# Fitting a minibinder to a bacterial cupin

The surface this binder covers is a stretch of β-strands bordered by loops and a short helix. It offers aromatic and aliphatic side chains to nestle against, interspersed with charged groups, most of them acidic. It belongs to a bacterial (S)-ureidoglycine aminohydrolase cupin domain-containing protein.

Target sequence: MNPVPLHRESVVPQTSRPDPSRLVAGDPVHTTWNVEERGALFAGIWQSTPGKWRVAYDEWEYVHILSGHSVLTDDQGSETVLKTGDRWIIRPGFSGTWEVIETTVKDYVILA

Starting minibinder, 72 residues: MIVEIQGFEFEAYPLDERTVVIYLKNQAGFFRFMRWLRENKDSPEVKEFRKELEEVKKEYDKEEIEIYFSSV

Predicted structure:
């Protein structure tokens, strides 16, 4: 089985927005290139324009920031800054907000 | 309220006087739903999905329905 490139040209993207009840600020538009789906495992690329919305993770996610500037803030007010080159693991149970300050692009691997 | 349409679980709530919102709560649901739509374009299953959306509108007494994804 040959390796596959993890890049946007491989798939047709989908756009989305946070639902109105979770939107905190702005009008963020998400674009998702989901390159790989294997059972409960997903891998791809995501982009969001500026805005802020509530998140509540019930999935495990590895994140690698390719560009931009975002901040995750948990319900206790603890901030995690996400900038180009940063890599993080977001665990199930994280609850708080995702704020996009500058259009942010990330690689992801998600285990549902 | 949880509504199940064609095997997919959505949250539903009234947004305003005209509109009910349904949304998929996590990224896996979003990916699977989008794949299902692509693979079943013009199928009886997608036609039934649209019919079930009309029932949700009736249940909430709304003129419009909007579908959202709570992705990260």
């Amino acid at each position: 089985m040959n390796p596959v490139p993890l890049h946007r040209e491989s798939v047709v993207p989908q756009t989305s927005r946070p639902d109105p009840s979770r939107l905190v600020a702005g009008d963020p538009v998400h674009t998702t290139w989901n390159v790989e789906e294997r059972g409960a495992l997903f891998a791809g690329i995501w982009q969001s324009t500026p805005g802020k919305w509530r998140v509540a993770y019930d999935e495990w996610e590895y994140v690698h920031i390719l560009s931009g500037h975002s901040v995750l803030t948990d319900d206790q007010g603890s901030e995690t800054v996400l900038k180009t080159g940063d890599r993080w693991i977001i665990r199930p149970g994280f609850s708080g907000t995702w704020e996009v300050i500058e259009t942010t692009v990330k690689d992801y691997v998600i285990l549902a | 309220m949880i509504v199940e349409i064609q095997g997919f679980e959505f949250e539903a709530y009234p947004l305003d006087e005209r509109t009910v919102v349904i949304y998929l709560k996590n990224q896996a649901g979003f990916f699977r739903f989008m794949r299902w739509l692509r693979e079943n374009k013009d199928s009886p299953e997608v036609k039934e999905f649209r019919k079930e959306l009309e029932e949700v509108k009736k249940e909430y007494d709304k003129e419009e329905i909007e579908i959202y994804f709570s992705s990260v």

At the start, the binder's first helix lies across target residues including Phe42, Glu37 and Glu59. Its strands present Tyr13, Leu15, Tyr23 and Tyr68 to the target segment from Arg17 to Arg22, and its tail ends against the target's Val55, Tyr57 and Trp98.

All structures and binding effects here are computed, and none are measured. Each design applies one or two swaps to the best sequence so far, called the reference.

## 1. S70D

S70D is far inferior by the score. The binder's Ser70 hydrogen-bonds to the target's Arg22, whereas aspartate finds no lasting partner, despite a charge that could suit arginine. Repulsion from the target's nearby Asp19 may be responsible. The tail gains other hydrogen bonds, but binder Asn26 loses hold of target Asp58 and Glu59.

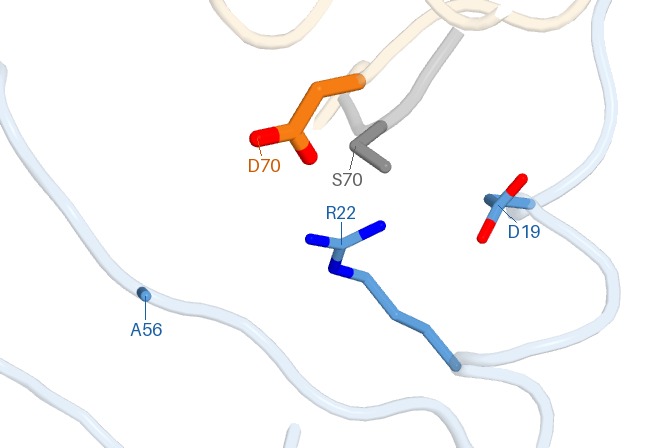
S70D, with the old side chain in gray, the new one in orange, and target residues Asp19, Arg22 and Ala56 in blue. The close-ups each come from a single predicted structure, whose polar contacts are dashed; the description keeps to bonds found in a majority of the models.

## 2. Y23W+Y68K

By the score, Y23W+Y68K is far inferior to the reference. On the binder's strands, Tyr23 rests against target Asp19 and Arg22, and Tyr68 against Arg17, Asp19 and Pro20. With a bulkier ring at one position and a flexible cation at the other, the binder cannot be placed reliably. Either swap could be responsible.

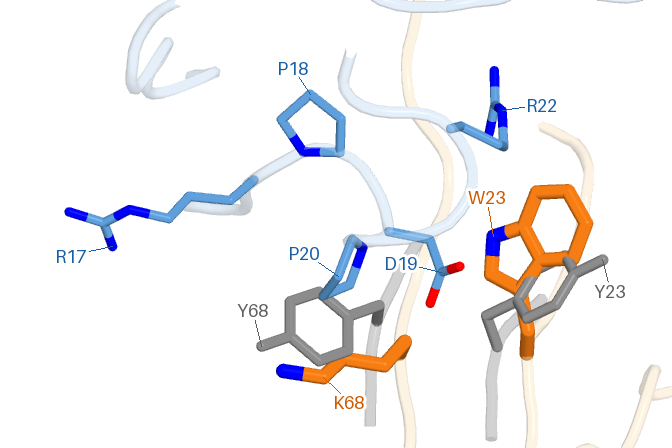
Y23W+Y68K beside target Arg17, Pro18, Asp19, Pro20 and Arg22.

## 3. R38Q

R38Q comes out about level by the score and is not kept. Arg38, in the binder's first helix, only grazes target Gln14, and glutamine makes no persistent contact, so there is probably little to lose here. Binder Val72 meanwhile trades target Val55 for Trp46.

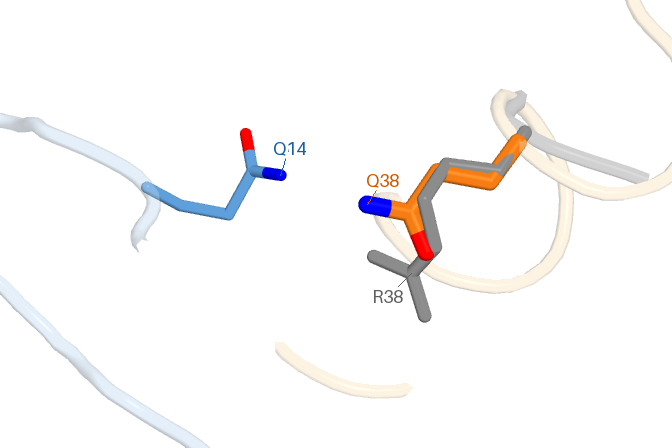
R38Q near the target's Gln14.

## 4. R35N

The R35N design is inferior by the score. Arg35 reaches from the binder's helix to lie against target Glu37 and form a salt bridge. The shorter, neutral asparagine manages only a hydrogen bond, which suggests that charge and reach matter. Contacts from binder Tyr23 to target Arg22 and from binder Val72 to target Val55 also disappear.

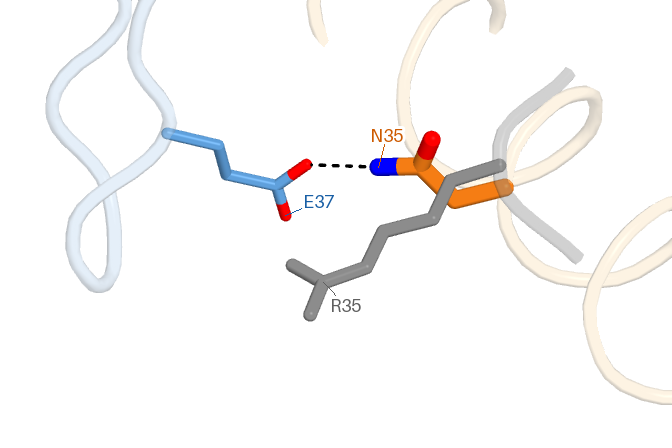
R35N with the target's Glu37.

## 5. K25H+Q27P

K25H+Q27P is superior by the score and becomes the reference. In the binder loop before the helix, Lys25 has no regular partner, while histidine hydrogen-bonds to target Asp58. At the start of the helix, proline gives up Gln27's hydrogen bonds to target Glu59 and Glu61 and sits against Glu59 and Ile110. Proline often suits a helix's first turn and may stiffen this one, but the two swaps cannot be credited separately.

Elsewhere, binder Glu11 gains a salt bridge to target Arg22 and binder Ser71 engages target Trp53, while binder Asn26 loosens from Asp58 and Glu59.

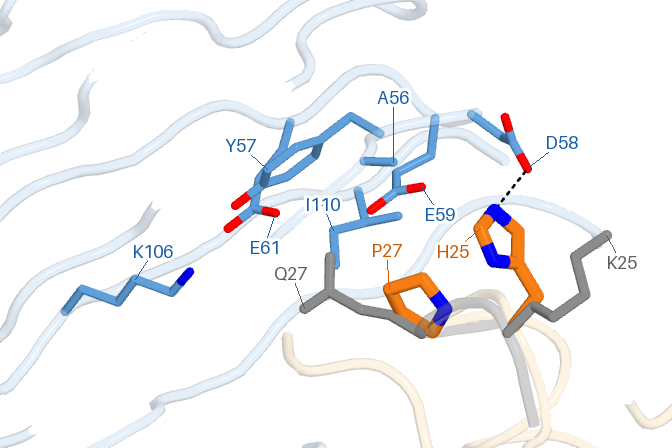
K25H+Q27P among target residues including Asp58, Glu59, Glu61 and Ile110.

## 6. Y23R

With Y23R, the design is far inferior by the score. The binder's Tyr23 lies against target Asp19 and Arg22, and without it no dependable binding arrangement emerges. Arginine could in principle pair with Asp19, but losing the ring and putting a positive charge beside Arg22 may outweigh that.

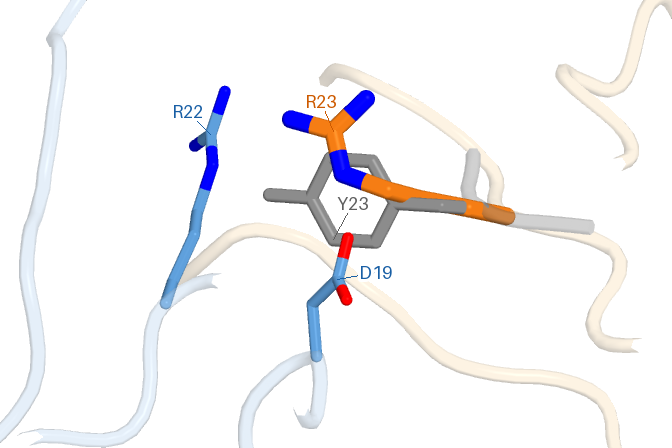
Y23R alongside target Asp19 and Arg22.

## 7. H25K+V72I

H25K+V72I proves inferior by the score. Restoring lysine removes the binder's hydrogen bond to target Asp58. In the reference, the binder's terminal Val72 touches target Thr32, Trp46 and Tyr108, with a backbone hydrogen bond to Lys106. Isoleucine exchanges Thr32 for Ile110 and adds a backbone bond to target Tyr57, yet the pair brings no net benefit.

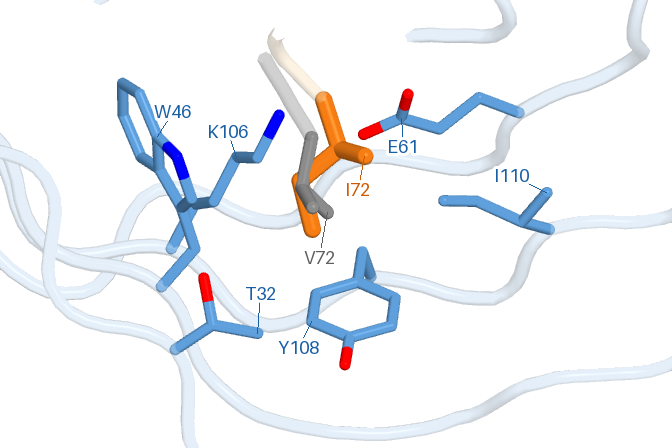
V72I with target residues including Trp46, Lys106, Tyr108 and Ile110.

## 8. H25K+S71G

Combining H25K+S71G gives a design far inferior by the score. The bond to target Asp58 goes again. Binder Ser71's hydrogen bond and close fit with target Trp53 go too, leaving a glycine that merely brushes target His30. Glycine may also make the tail too mobile, though it is not tested alone.

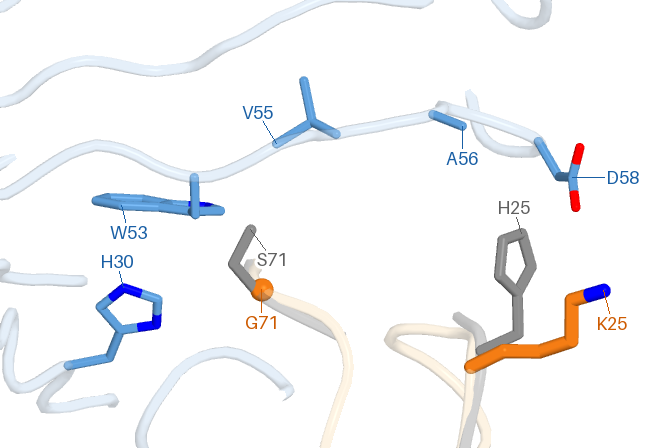
H25K+S71G with target His30, Trp53, Val55, Ala56 and Asp58.

## 9. Y13S+S71M

Y13S+S71M is far inferior by the score. The binder's Tyr13 hydrogen-bonds from its strand to target Asp19 and the backbone of Ser21, while Ser71 bonds to target Trp53. Serine probably lacks tyrosine's reach, and methionine has no hydroxyl, but the new complex is too uncertain to show what either does.

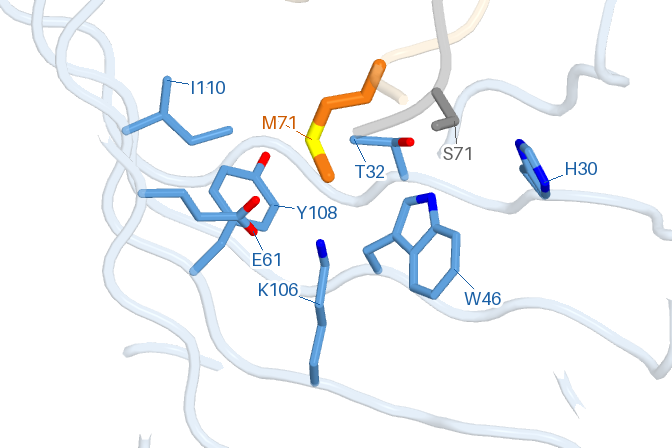
S71M near target residues including His30, Thr32 and Trp46.

## 10. M34F

By the score, M34F is inferior. Both methionine and phenylalanine lean from the binder's helix onto target Gln14. A rigid ring may adapt less well to this polar neighbour, but the unchanged contacts do not explain the result.

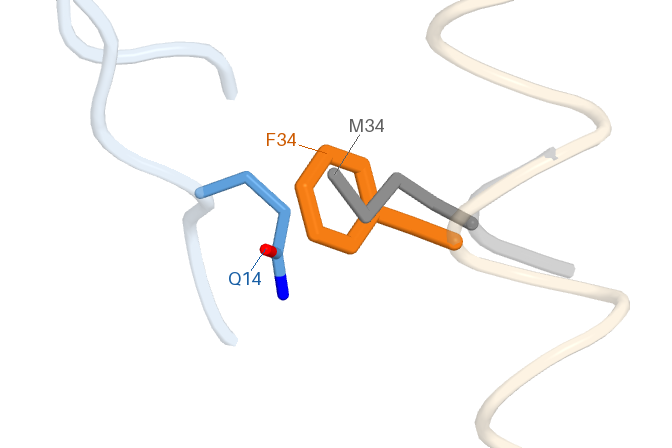
M34F next to the target's Gln14.

## 11. F69S+V72L

The F69S+V72L design is far inferior by the score. Binder Phe69 only skims target Arg17, while Val72 sits against target Thr32, Trp46 and Tyr108. After the swaps, the binder has no well-defined placement. Serine might destabilize the binder's strand, or leucine might fit the tail's site poorly.

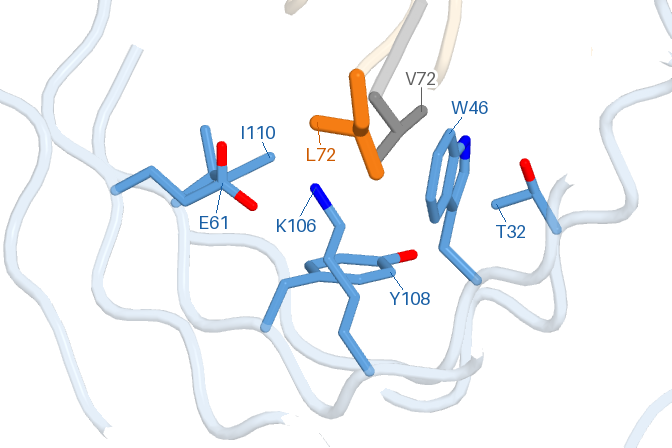
V72L with target residues including Thr32, Trp46 and Tyr108.

## 12. V72I

V72I alone is inferior by the score. As in design 7, isoleucine leaves target Thr32, reaches Ile110 and adds a backbone bond to Tyr57, while binder Tyr13 settles against target Asp19. This swap is therefore costly even with His25 in place. The contacts give no clear reason, though the extra methylene may crowd the site.

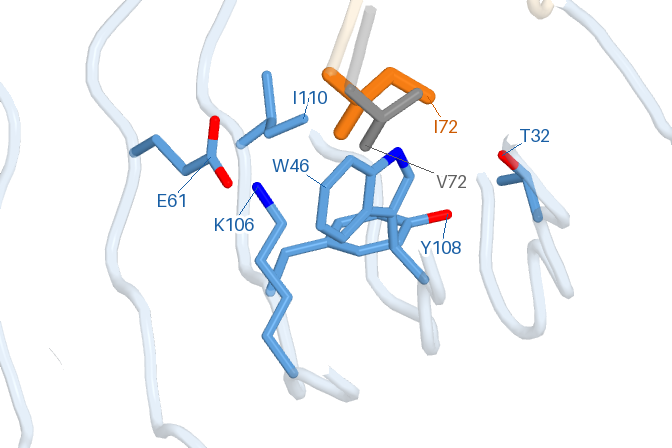
V72I amid target Thr32, Trp46, Glu61, Lys106, Tyr108 and Ile110.

## 13. N26Q

N26Q turns out inferior by the score. Asn26, in the binder's loop, has only a glancing contact with target Glu59, and glutamine holds on to nothing. Binder Tyr13 and Val72 gain contacts with target Asp19 and Tyr57, respectively, so the interface hardly explains the decline. Glutamine may suit the loop's shape less well.

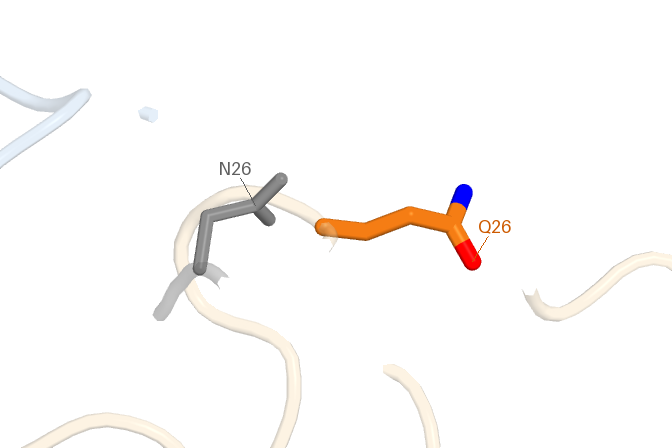
N26Q, with the old binder overlaid on the new pose and no target residue near enough to draw.

## 14. F31L

F31L is superior by the score and is carried forward as the reference. On the binder's helix, Phe31 spans target Thr32, Asn34, Phe42 and Tyr108, while leucine keeps only Asn34 and Phe42. Backbone hydrogen bonds form from binder Ala28 to target Glu59 and from binder Val72 to target Tyr57, although binder Phe30 leaves target Gln14. The smaller hydrophobic side chain may let the helix and tail seat more comfortably.

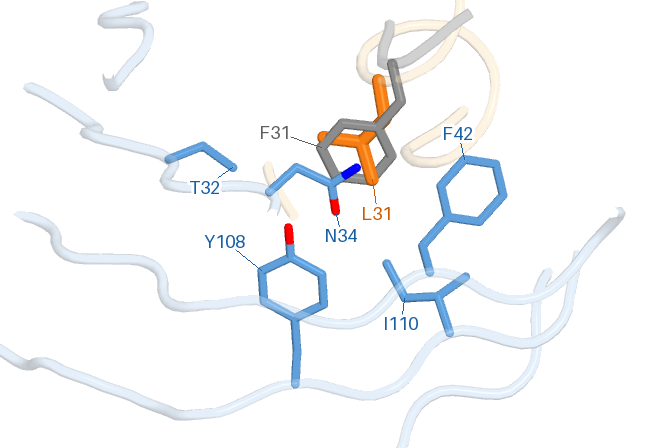
F31L with target Thr32, Asn34, Phe42, Tyr108 and Ile110.

## 15. A28M+V72K

By the score, A28M+V72K is far inferior. Ala28 tucks the binder's helix against target Phe42, and Val72 meets target Trp46 and Tyr108. The altered binder finds no convincing position. Methionine may be too large, or lysine may be unwelcome among aromatic rings beside target Lys106.

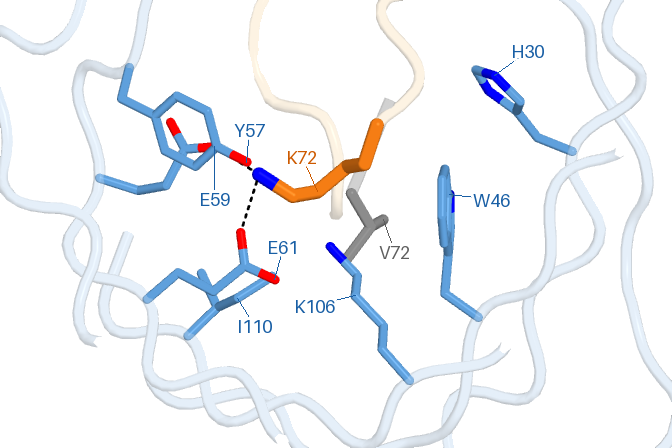
V72K near target residues including Trp46, Tyr57 and Lys106.

## 16. N26R

N26R is roughly equal by the score, so the reference stands. Binder Asn26 makes only faint contact with target Asp58 and Glu59, whereas arginine lies along Asp58 and forms a salt bridge. The cost of ordering and desolvating a long, charged side chain may cancel that gain.

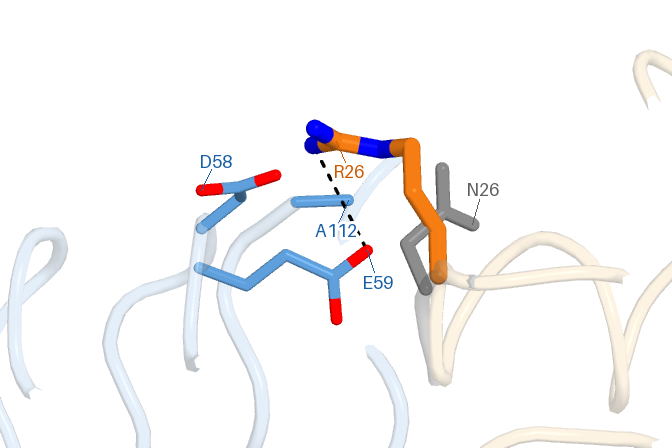
N26R beside target Asp58, Glu59 and Ala112.

## What this target wants

The best design is number 14, which carries K25H+Q27P+F31L. It is far superior to the start by the score, and its interface is predicted with confidence.

Final sequence: MIVEIQGFEFEAYPLDERTVVIYLHNPAGFLRFMRWLRENKDSPEVKEFRKELEEVKKEYDKEEIEIYFSSV

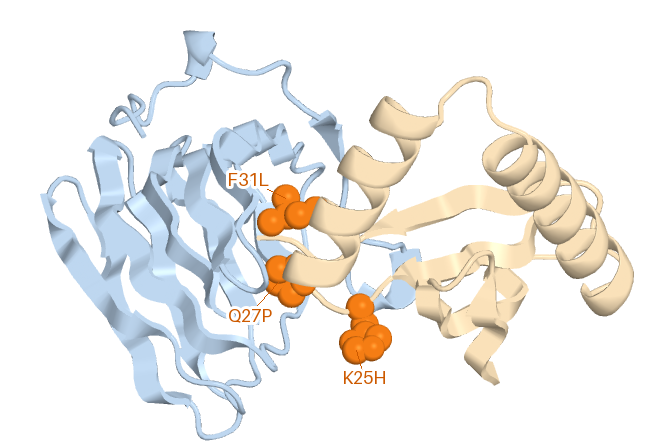
The whole final complex, with the target pale blue, the binder pale orange and the side chains of K25H+Q27P+F31L as orange spheres.

On the binder's strands, the predictions favor keeping Tyr13, Tyr23 and Tyr68 against the target's Arg17 to Arg22 segment, supported by binder Leu15 and Glu11. The evidence is clearest for Tyr23, where arginine alone is enough to disrupt the modelled complex.

Along the helix, they favor small Ala28 and medium-sized, hydrophobic Leu31 against target Phe42, flexible Met34 against target Gln14, and positively charged Arg35 against target Glu37. His25 and Pro27 are favored as a pair, although the histidine's bond to target Asp58 is not among the final design's steady contacts. In the tail, they favor retaining Ser70, Ser71's hydroxyl at target Trp53, and compact Val72 against target Trp46 and Tyr108.

The predictions argue against aspartate at binder position 70, asparagine at 35, glutamine at 26, phenylalanine at 34 and anything tried that is larger than valine at 72. Fit seems to matter more than added contacts: a new salt bridge at position 26 leaves predicted binding about the same, while a smaller side chain at 31 improves it.